Two helices against a greasy patch ringed with charge

The target here is a CYTH domain-containing protein from Candidatus Uhrbacteria bacterium, and the site on it poses a mixed problem. Strands and helices offer a patch of oily and aromatic side chains, which reward a binder that buries greasy surface against them. Around that patch sit acids and arginines, which penalise a binder that buries them without a polar or charged partner. A good binder must therefore be oily in the right places, polar in others, and shaped closely enough to fit. Everything below, structures and outcomes alike, is computed by a prediction model; no assay has measured any of it.

Target sequence: MQNEFEAKCIVRDIADARQRLERIGARCVQPERLLRRAVFDFPDGALDRRGAWVRVRDEGSRITMSYKQAPAGATIADCFETELTINSYDYGVAFCEDLGMARKSYQETKRESWEANSVYFDIDTWPGIPSFIEVEATDEATVRRYVSELGFAWADVHFGGVGVLYKRAYGIPEQEVNRIPEITFANPPTARK

The binder is a small helical protein of 83 residues.

Starting binder sequence: MTEDEFNDLLIAALDLLQEARKTPDPEDRRIAREAVAVQFRRAVVGDDDVPFPSGASLRGIRSFEDLKDWLRRIGAEARAARR

This is the structural model for those sequences.
């Protein structure tokens, strides 16, 4: 497996995110669009015990099937993903079921994609939490530099899966996000402890 | 597991499931699907505690390669029986 270096920077709103990206000379390469995904595990939670899951995601422009690992309390170096482009969301779901897995979560998000100098910036919106810029690069030093250029302190950014942001907002344990059966804009998670 | 290893695993599993769909006997199709699922789980999680299906074991299927060979053999037998 290959590690991806990525950091999540919370923004005030989408307009704030766009202004920060424009200021550093980044260019929007794909406008905001709805993404939807089904998250899979074996019925006994074998992947969940490893902090992992399989995902089939419709991204609008392409459909992917991926394996992702993001253990609770992850640093930027602890997260990784492997990914395959596929031709059909429904066939990807059926394929996961034929492999002995079951859907454990369905999730909707919005994403707007930006780029500068082979560094990728996604403005992500998940139901019930503030939007954020996700900075992704092949090395941590590049991520740190762009986080700073976007106007964020490294101490204020987040790593790992989106569960860290739901924990921050609602106290939901990081691992629980992929165990919530539905995360949609009509039905966002709002539980607190 | 590397990205290339995971992608190769998915492609191999897909190919075997597609080959199983061409098998005329419904029981053989079910055995093939169960065998793919067990081998996929073992490859991804390394969990040898997952029970190997008795139908597949009785047919000597313990790997994707065994499954490929078995599917090829029963396909040839089905064609020969129609002569």
């Amino acid at each position: 497996m290959q590690n991806e270096f990525e950091a999540k920077c919370i923004v005030r709103d989408i307009a704030d995110a766009r202004q920060r990206l424009e200021r550093i000379g980044a260019r929007c390469v794909q406008p905001e669009r709805l993404l939807r995904r089904a998250v899979f595990d074996f019925p006994d939670g074998a992947l969940d015990r490893r902090g992992a899951w399989v995902r089939v995601r419709d991204e609008g422009s392409r459909i992917t099937m991926s394996y992702k690992q993001a253990p609770a309390g992850a640093t930027i170096a602890d997260c990784f993903e492997t990914e395959l482009t596929i031709n059909s969301y429904d066939y990807g779901v059926a394929f996961c079921e034929d492999l002995g897995m079951a859907r454990k979560s369905y999730q909707e998000t919005k994403r707007e994609s930006w780029e500068a100098n082979s560094v990728y910036f996604d403005i992500d919106t998940w139901p019930g939490i503030p939007s954020f810029i996700e900075v992704e690069a092949t090395d941590e030093a590049t991520v740190r530099r762009y986080v700073s250029e976007l106007g964020f302190a490294w101490a204020d950014v987040h790593f790992g899966g989106v569960g860290v942001l739901y924990k921050r907002a609602y106290g939901i344990p990081e691992q629980e996000v992929n165990r919530i059966p539905e995360i949609t804009f009509a039905n966002p998670p709002t539980a607190r402890k | 597991m590397t990205e290339d290893e995971f992608n190769d695993l998915l492609i191999a599993a897909l190919d075997l499931l597609q080959e199983a769909r061409k098998t005329p006997d419904p029981e053989d199709r079910r055995i093939a699907r169960e065998a793919v699922a067990v081998q996929f789980r073992r490859a991804v999680v390394g969990d040898d505690d997952v029970p190997f299906p008795s139908g597949a074991s009785l047919r000597g299927i313990r790997s994707f390669e065994d499954l490929k060979d078995w599917l090829r053999r029963i396909g040839a037998e089905a064609r020969a029986a129609r002569r």

Two binder helices do the work. On helix 1, Phe6, Leu10, Ala13, Leu14 and Leu17 line up against target residues including Met65, Tyr67, Leu84 and Phe95. On helix 2, Ala37 and Phe40 cover target Leu99, while Arg41 forms a salt bridge with target Asp44. Each round below changes the best design so far, called the template.

Round 1 makes four changes: E3R, L10E, V44S and V45I. In the template, Glu3 rests on target Thr82, Leu10 on Met65, Leu84 and Phe95, and Val44 on Tyr67; Val45 touches Ala46 and Arg50, with a backbone hydrogen bond to Arg50. The changes are predicted to render the binder much less potent, and the template stays. The model no longer places the binder with confidence, so there are no new contacts to read. L10E, which puts a charge among oily target residues, is a plausible contributor, though the four are not separated.

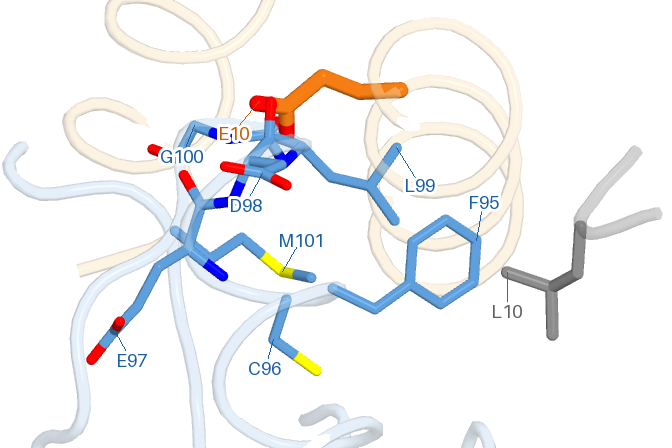
L10E laid onto the earlier design's pose, with the old side chain gray, the new one orange and target residues including Phe95 and Leu99 blue. In every panel, a dashed line is a polar contact in that particular model; the text follows the consensus of the predictions, so the two can differ.

Round 2 tries E3D, L14V, F40L and R41M. Leu14 lies on target Phe95, Phe40 covers Phe42, Leu99 and Met101, and Arg41 touches Phe42 and pairs with Asp44, despite having the like-charged Arg49 nearby. With these changes, the complex is predicted to form far less readily, and the template is kept. Confidence in the pose is lost again. R41M removes the charge that answers Asp44, which may be part of the cause.

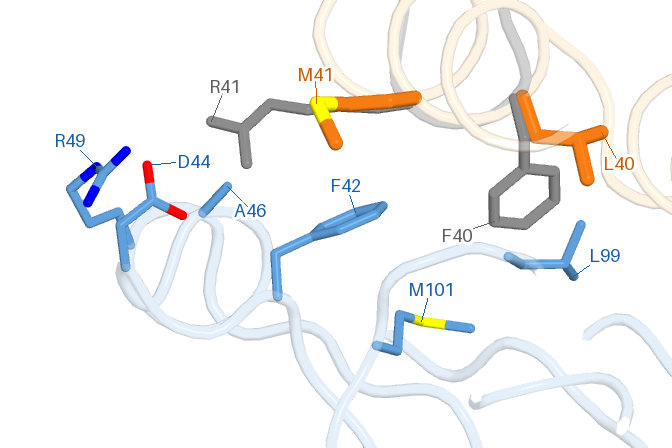
F40L and R41M laid onto the earlier design's pose, near target Phe42, Asp44, Arg49 and Leu99.

Round 3 combines L10W and V44Y, placing large aromatics where Leu10 meets target Met65, Leu84 and Phe95 and where Val44 meets Tyr67. For this binder, the pair is predicted to hinder binding badly, and the template is unchanged. No reliable pose remains. Both new side chains are much bulkier, so crowding is a reasonable guess, but the round cannot say which one matters.

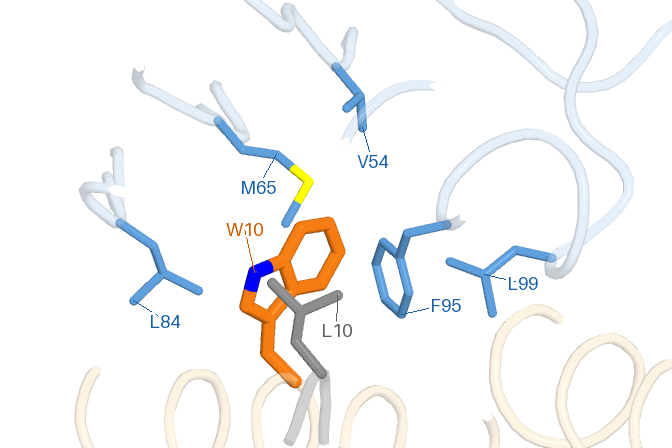
L10W, near target Met65, Leu84, Phe95 and Leu99.

Round 4 makes a single change, L14D, swapping an oily residue that lies on target Phe95 for an acid. Following it, the binder is predicted to bind the target more tightly, and the design becomes the new template. Asp14 still lies against Phe95 and gains a hydrogen bond to target Tyr91. That polar partner probably repays the loss of greasy surface.

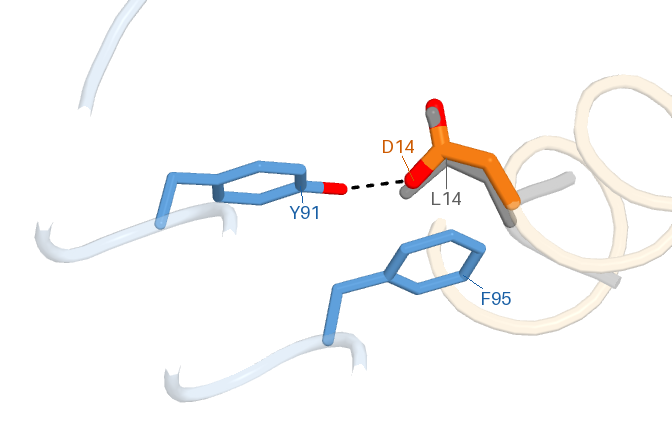
L14D, beside target Tyr91 and Phe95.

Round 5 brings E3N, R21Y, V36F and V44Y. Glu3 touches target Thr82, Arg21 forms a salt bridge with Asp98, and Val36 and Val44 make only marginal contacts, the first with Leu99 and the second with Leu47, Arg50 and Tyr67. Predicted binding after the changes is much reduced, tentatively, and the template holds. The pose is not trustworthy. R21Y gives up the charge facing Asp98, one possible reason among four changes.

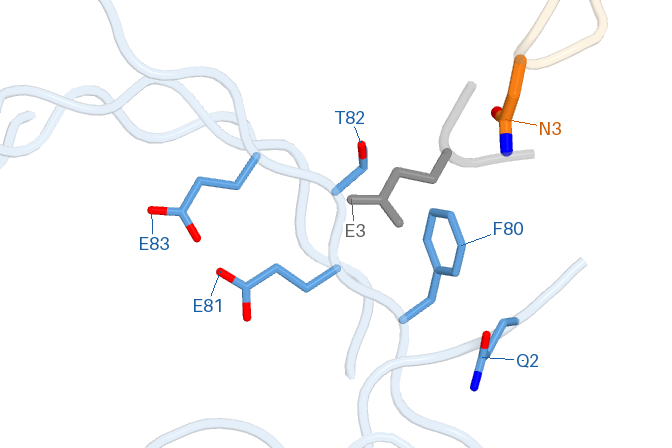
E3N laid onto the earlier design's pose, near target Thr82 and Glu83.

Round 6 is A37L alone, at a helix 2 position where a small alanine sits directly on target Leu99. The change is predicted to render the binder much less potent, and the template remains. The model loses its confident placement. Since nothing else changed, the effect belongs to this residue, and the likely reason is size: the larger side chain may not fit between the helix and the target.

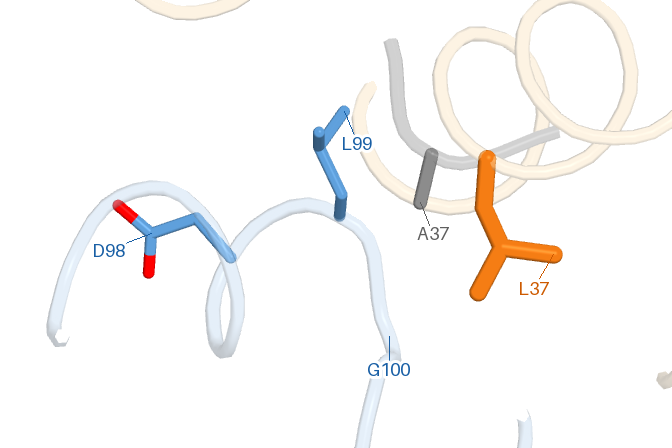
A37L, near target Asp98, Leu99 and Gly100.

Round 7 returns to the same position with A37T. Here the complex is predicted to form about as readily as before, so the template is not replaced. Thr37 stays on target Leu99, and its side chain adds a hydrogen bond to the backbone of Asp98. The added bond brings no visible gain; perhaps it is offset by the cost of fitting a somewhat larger residue.

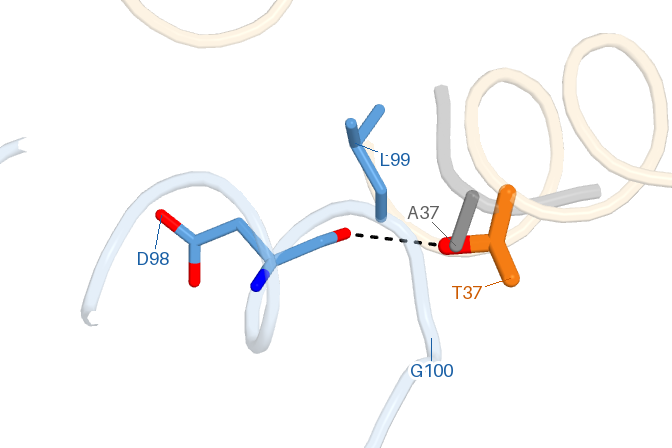
A37T, near target Asp98, Leu99 and Gly100.

Round 8 pairs F40Y with R41L. Phe40 covers target Phe42, Leu99 and Met101, while Arg41 holds Asp44. Together the changes are predicted to hinder binding strongly, and the template stands. No confident pose survives. R41L leaves Asp44 without its charged partner, and F40Y adds a polar group to an oily contact; either could contribute.

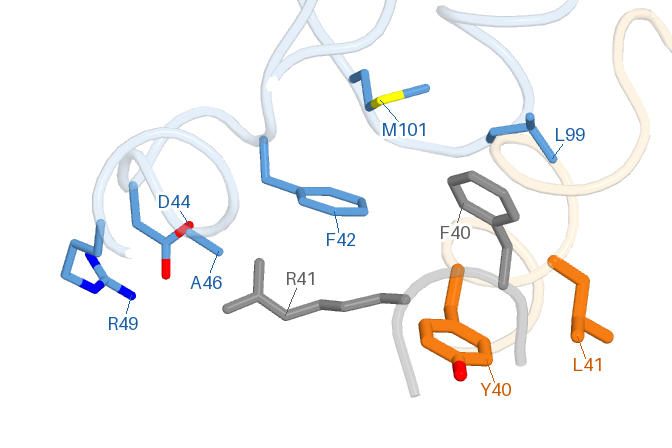
F40Y and R41L laid onto the earlier design's pose, near target Phe42, Asp44, Leu99 and Met101.

Round 9 changes T2I, E3D, N7L and L17M. Thr2 only grazes target Phe80, Glu3 touches Thr82, Asn7 hydrogen-bonds to Thr82, and Leu17 spans Phe95 and Asp98. The binder is now predicted to bind the target less tightly, and the template is kept. This time the pose survives. Asp3 reaches Met1 and makes a backbone hydrogen bond to Thr82, and Leu7 lies on Leu84, but Met17 no longer covers Phe95, and Phe40 loses Met101. Less cover over those oily residues may outweigh the gains.

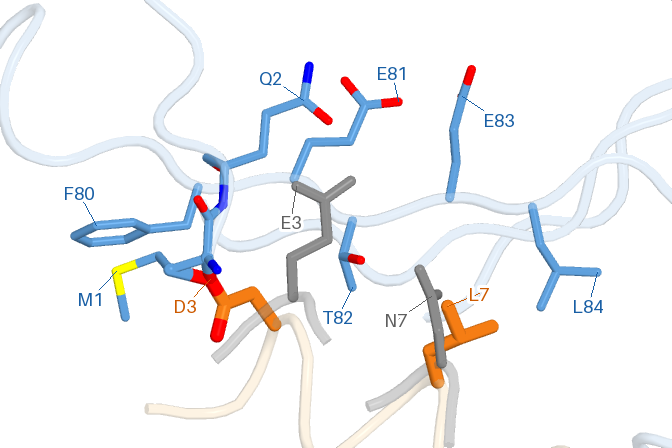
E3D and N7L, near target Met1, Thr82 and Leu84.

Round 10 joins L10V and R41Q. Leu10 meets target Met65 and Phe95, and Arg41 bridges to Asp44. Predicted binding is much reduced, tentatively, and the template stays. The binder shifts on the target. Val10 touches Met65, Leu84 and Phe95, so the oily contact at that position persists, whereas Gln41 keeps Phe42 but has no salt bridge. Losing that charge is the more obvious suspect.

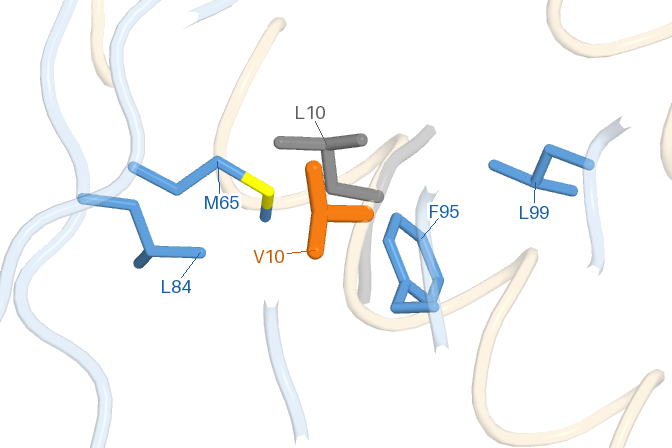
L10V, near target Met65, Leu84, Phe95 and Leu99.

Round 11 makes E3K and V45T. Glu3 lies on target Thr82, and Val45 has slight contact with Phe42, Ala46, Leu47 and Arg50. The two changes are predicted to render the binder more potent, and both are carried into the new template. Lys3 still rests on Thr82, Thr45 makes a backbone hydrogen bond to Arg50, and Val44 now touches Phe42. Swapping an acid for a base near target Glu83 may ease repulsion, but no salt bridge appears, and the credit cannot be divided.

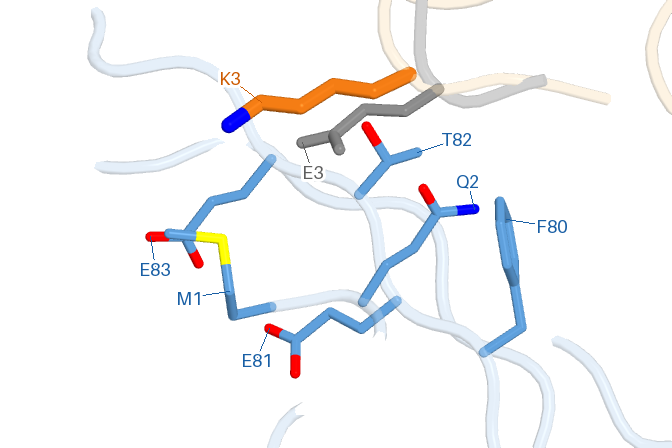
E3K, near target Thr82 and Glu83.

Round 12 applies N7L, R33Y, A37L and R41L. Asn7 touches target Leu84, Arg33 lies against Asp98, Ala37 sits on Leu99, and Arg41 pairs with Asp44. With all four in place, the complex is predicted to form far less readily, and the template is retained. The pose is lost. A37L had the same effect alone, so its bulk is a likely contributor here, whatever the others add.

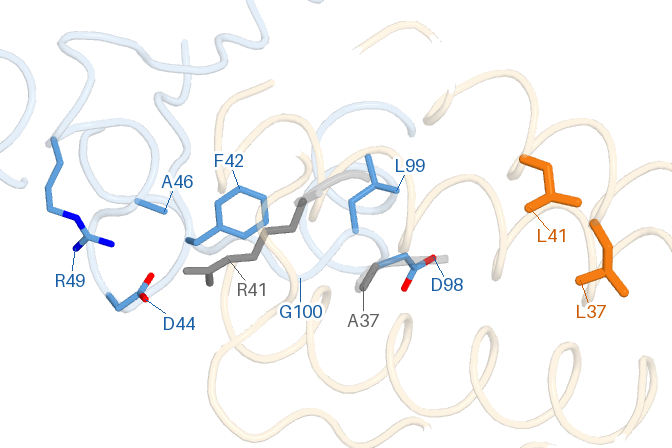
A37L and R41L laid onto the earlier design's pose, near target Asp44, Asp98 and Leu99.

Round 13 tests N7Q by itself, lengthening a polar side chain that lies on target Leu84. It is predicted to be binding-neutral, and the template does not change. Gln7 keeps the same contact. The two residues share the same polar group and differ only modestly in length, which fits the flat result.

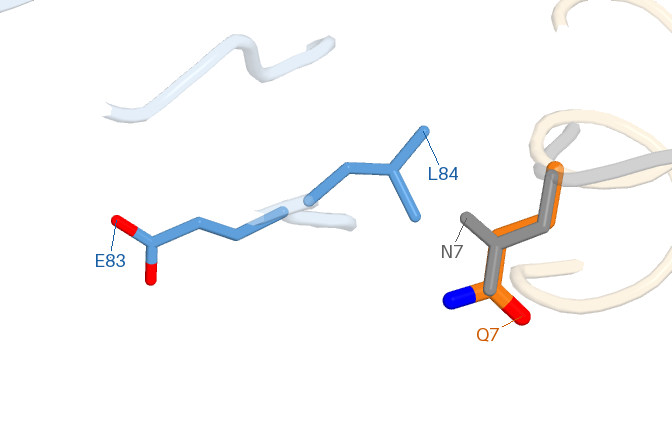
N7Q, near target Glu83 and Leu84.

Round 14 combines N7Q, L10V, Q18R and V44L. Asn7 touches target Leu84, Leu10 meets Met65 and Phe95, Gln18 barely reaches Tyr91, and Val44 lies on Phe42. This binder is predicted to bind the target more tightly, and all four changes enter the new template. Val10 now reaches Leu84 as well, and Leu44 covers Phe42, Leu47 and Tyr67. Phe6 and Lys3 also gain contact with Leu84, though Phe40 gives up Phe42 and Met101. Wider oily cover from Leu44 is a likely help, but the changes were not tested apart.

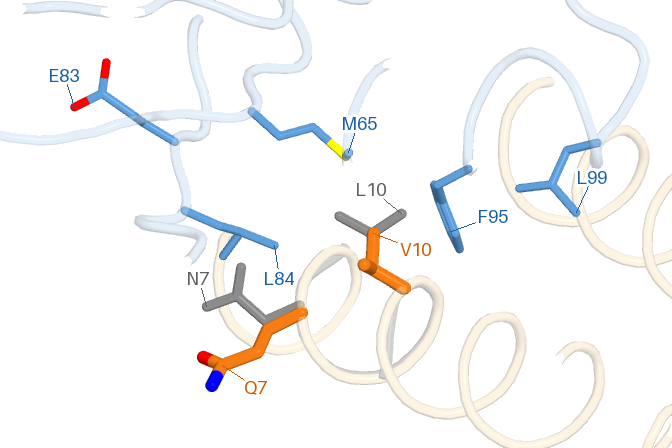
N7Q and L10V, near target Met65, Leu84 and Phe95.

Round 15 makes K3E, D14L, L44I and F52L. Lys3 touches target Leu84, Asp14 hydrogen-bonds to Tyr91, Leu44 covers Phe42, Leu47 and Tyr67, and Phe52 has no steady contact. Predicted binding is reduced, tentatively, and the template holds. Glu3 moves to Thr82 with a backbone hydrogen bond, Ile44 keeps all of its predecessor's contacts, and Leu14 retains only Phe95. The lost hydrogen bond to Tyr91 is a plausible part of the cost.

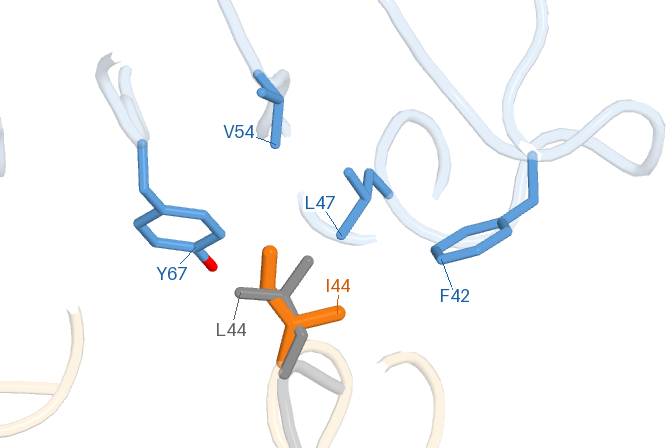
L44I, near target Phe42, Leu47, Val54 and Tyr67.

Round 16 is A43M, on helix 2 but without steady contact with the target. The change is predicted to render the binder neither more nor less potent, so the template stays. Met43 makes no steady contact either, which is consistent with the result.

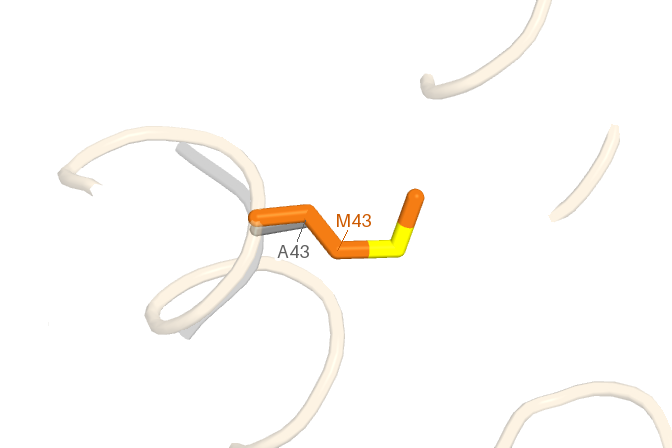
A43M, with no target residue close enough to be drawn.

Round 17 pairs F40H with R41M. Phe40 now covers target Phe95 and Leu99, and Arg41 still bridges to Asp44. After the changes, the complex is predicted to form far less readily, and the template is kept. Confidence in the pose disappears. A more polar ring at 40 and a missing charge at 41 both suit this site poorly on paper, but they are not separated.

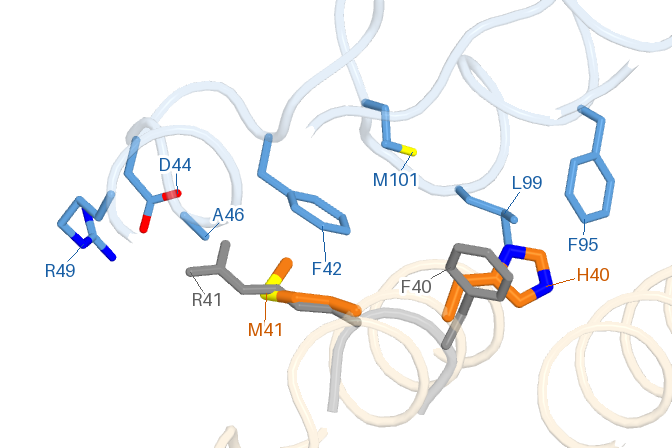
F40H and R41M laid onto the earlier design's pose, near target Asp44, Phe95 and Leu99.

Round 18 makes L17I and D66E. Leu17 covers target Phe95, Asp98 and Leu99, while Asp66 lies away from the interface. The pair is predicted to hinder binding, and the template stands. Ile17 keeps Phe95 and Leu99 but loses Asp98; Glu66 still touches nothing. The altered side-chain shape at 17 may explain the drop, though D66E was changed too.

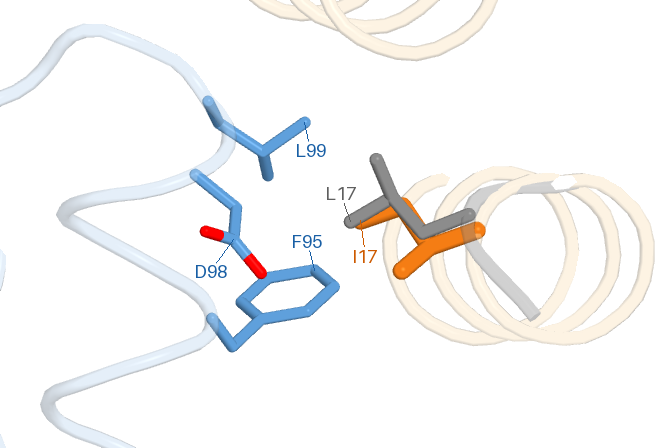
L17I, near target Phe95, Asp98 and Leu99.

The best design is therefore the one from round 14. It carries E3K, N7Q, L10V, L14D, Q18R, V44L and V45T, and is predicted to bind far better than the starting binder, in a pose the model holds with confidence.

Final binder sequence: MTKDEFQDLVIAADDLLREARKTPDPEDRRIAREAVAVQFRRALTGDDDVPFPSGASLRGIRSFEDLKDWLRRIGAEARAARR

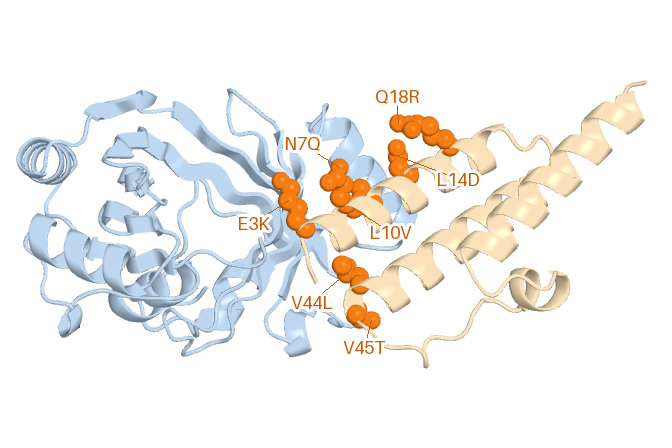
The whole final complex, with the target pale blue, the binder pale orange and the side chains that differ from the start shown as orange spheres.

What does this target want from a binder? The clearest lessons come from changes made alone. At position 14, the predictions favor an aspartate that can hydrogen-bond to target Tyr91 while lying on Phe95. At position 37, against Leu99, they favor a small residue: alanine and threonine do equally well, and leucine is strongly disfavored. At position 7, asparagine and glutamine are interchangeable over Leu84.

Other lessons are less certain because changes came together. Arginine at 41 looks important for its salt bridge with target Asp44: every round that replaces it, with methionine, leucine or glutamine, does far worse. Glutamine's partner in round 10, L10V, later features in an improved design, which shifts suspicion toward 41. Phenylalanine at 40 is best kept, though it was never changed without Arg41. Arginine at 21, paired with Asp98, also merits keeping, on thinner evidence.

Along the oily stripe, the predictions favor a medium-sized greasy residue at 10, where valine works and rounds with glutamate or tryptophan fail. They favor leucine at 17, since rounds with methionine or isoleucine do worse, and leucine at 44, where rounds with serine or tyrosine fail. Lysine at 3 and threonine at 45 belong to the best design, but their separate worth is unknown. Above all, the predictions advise against removing the charge that faces Asp44, and against adding bulk where helix 2 lies close to Leu99.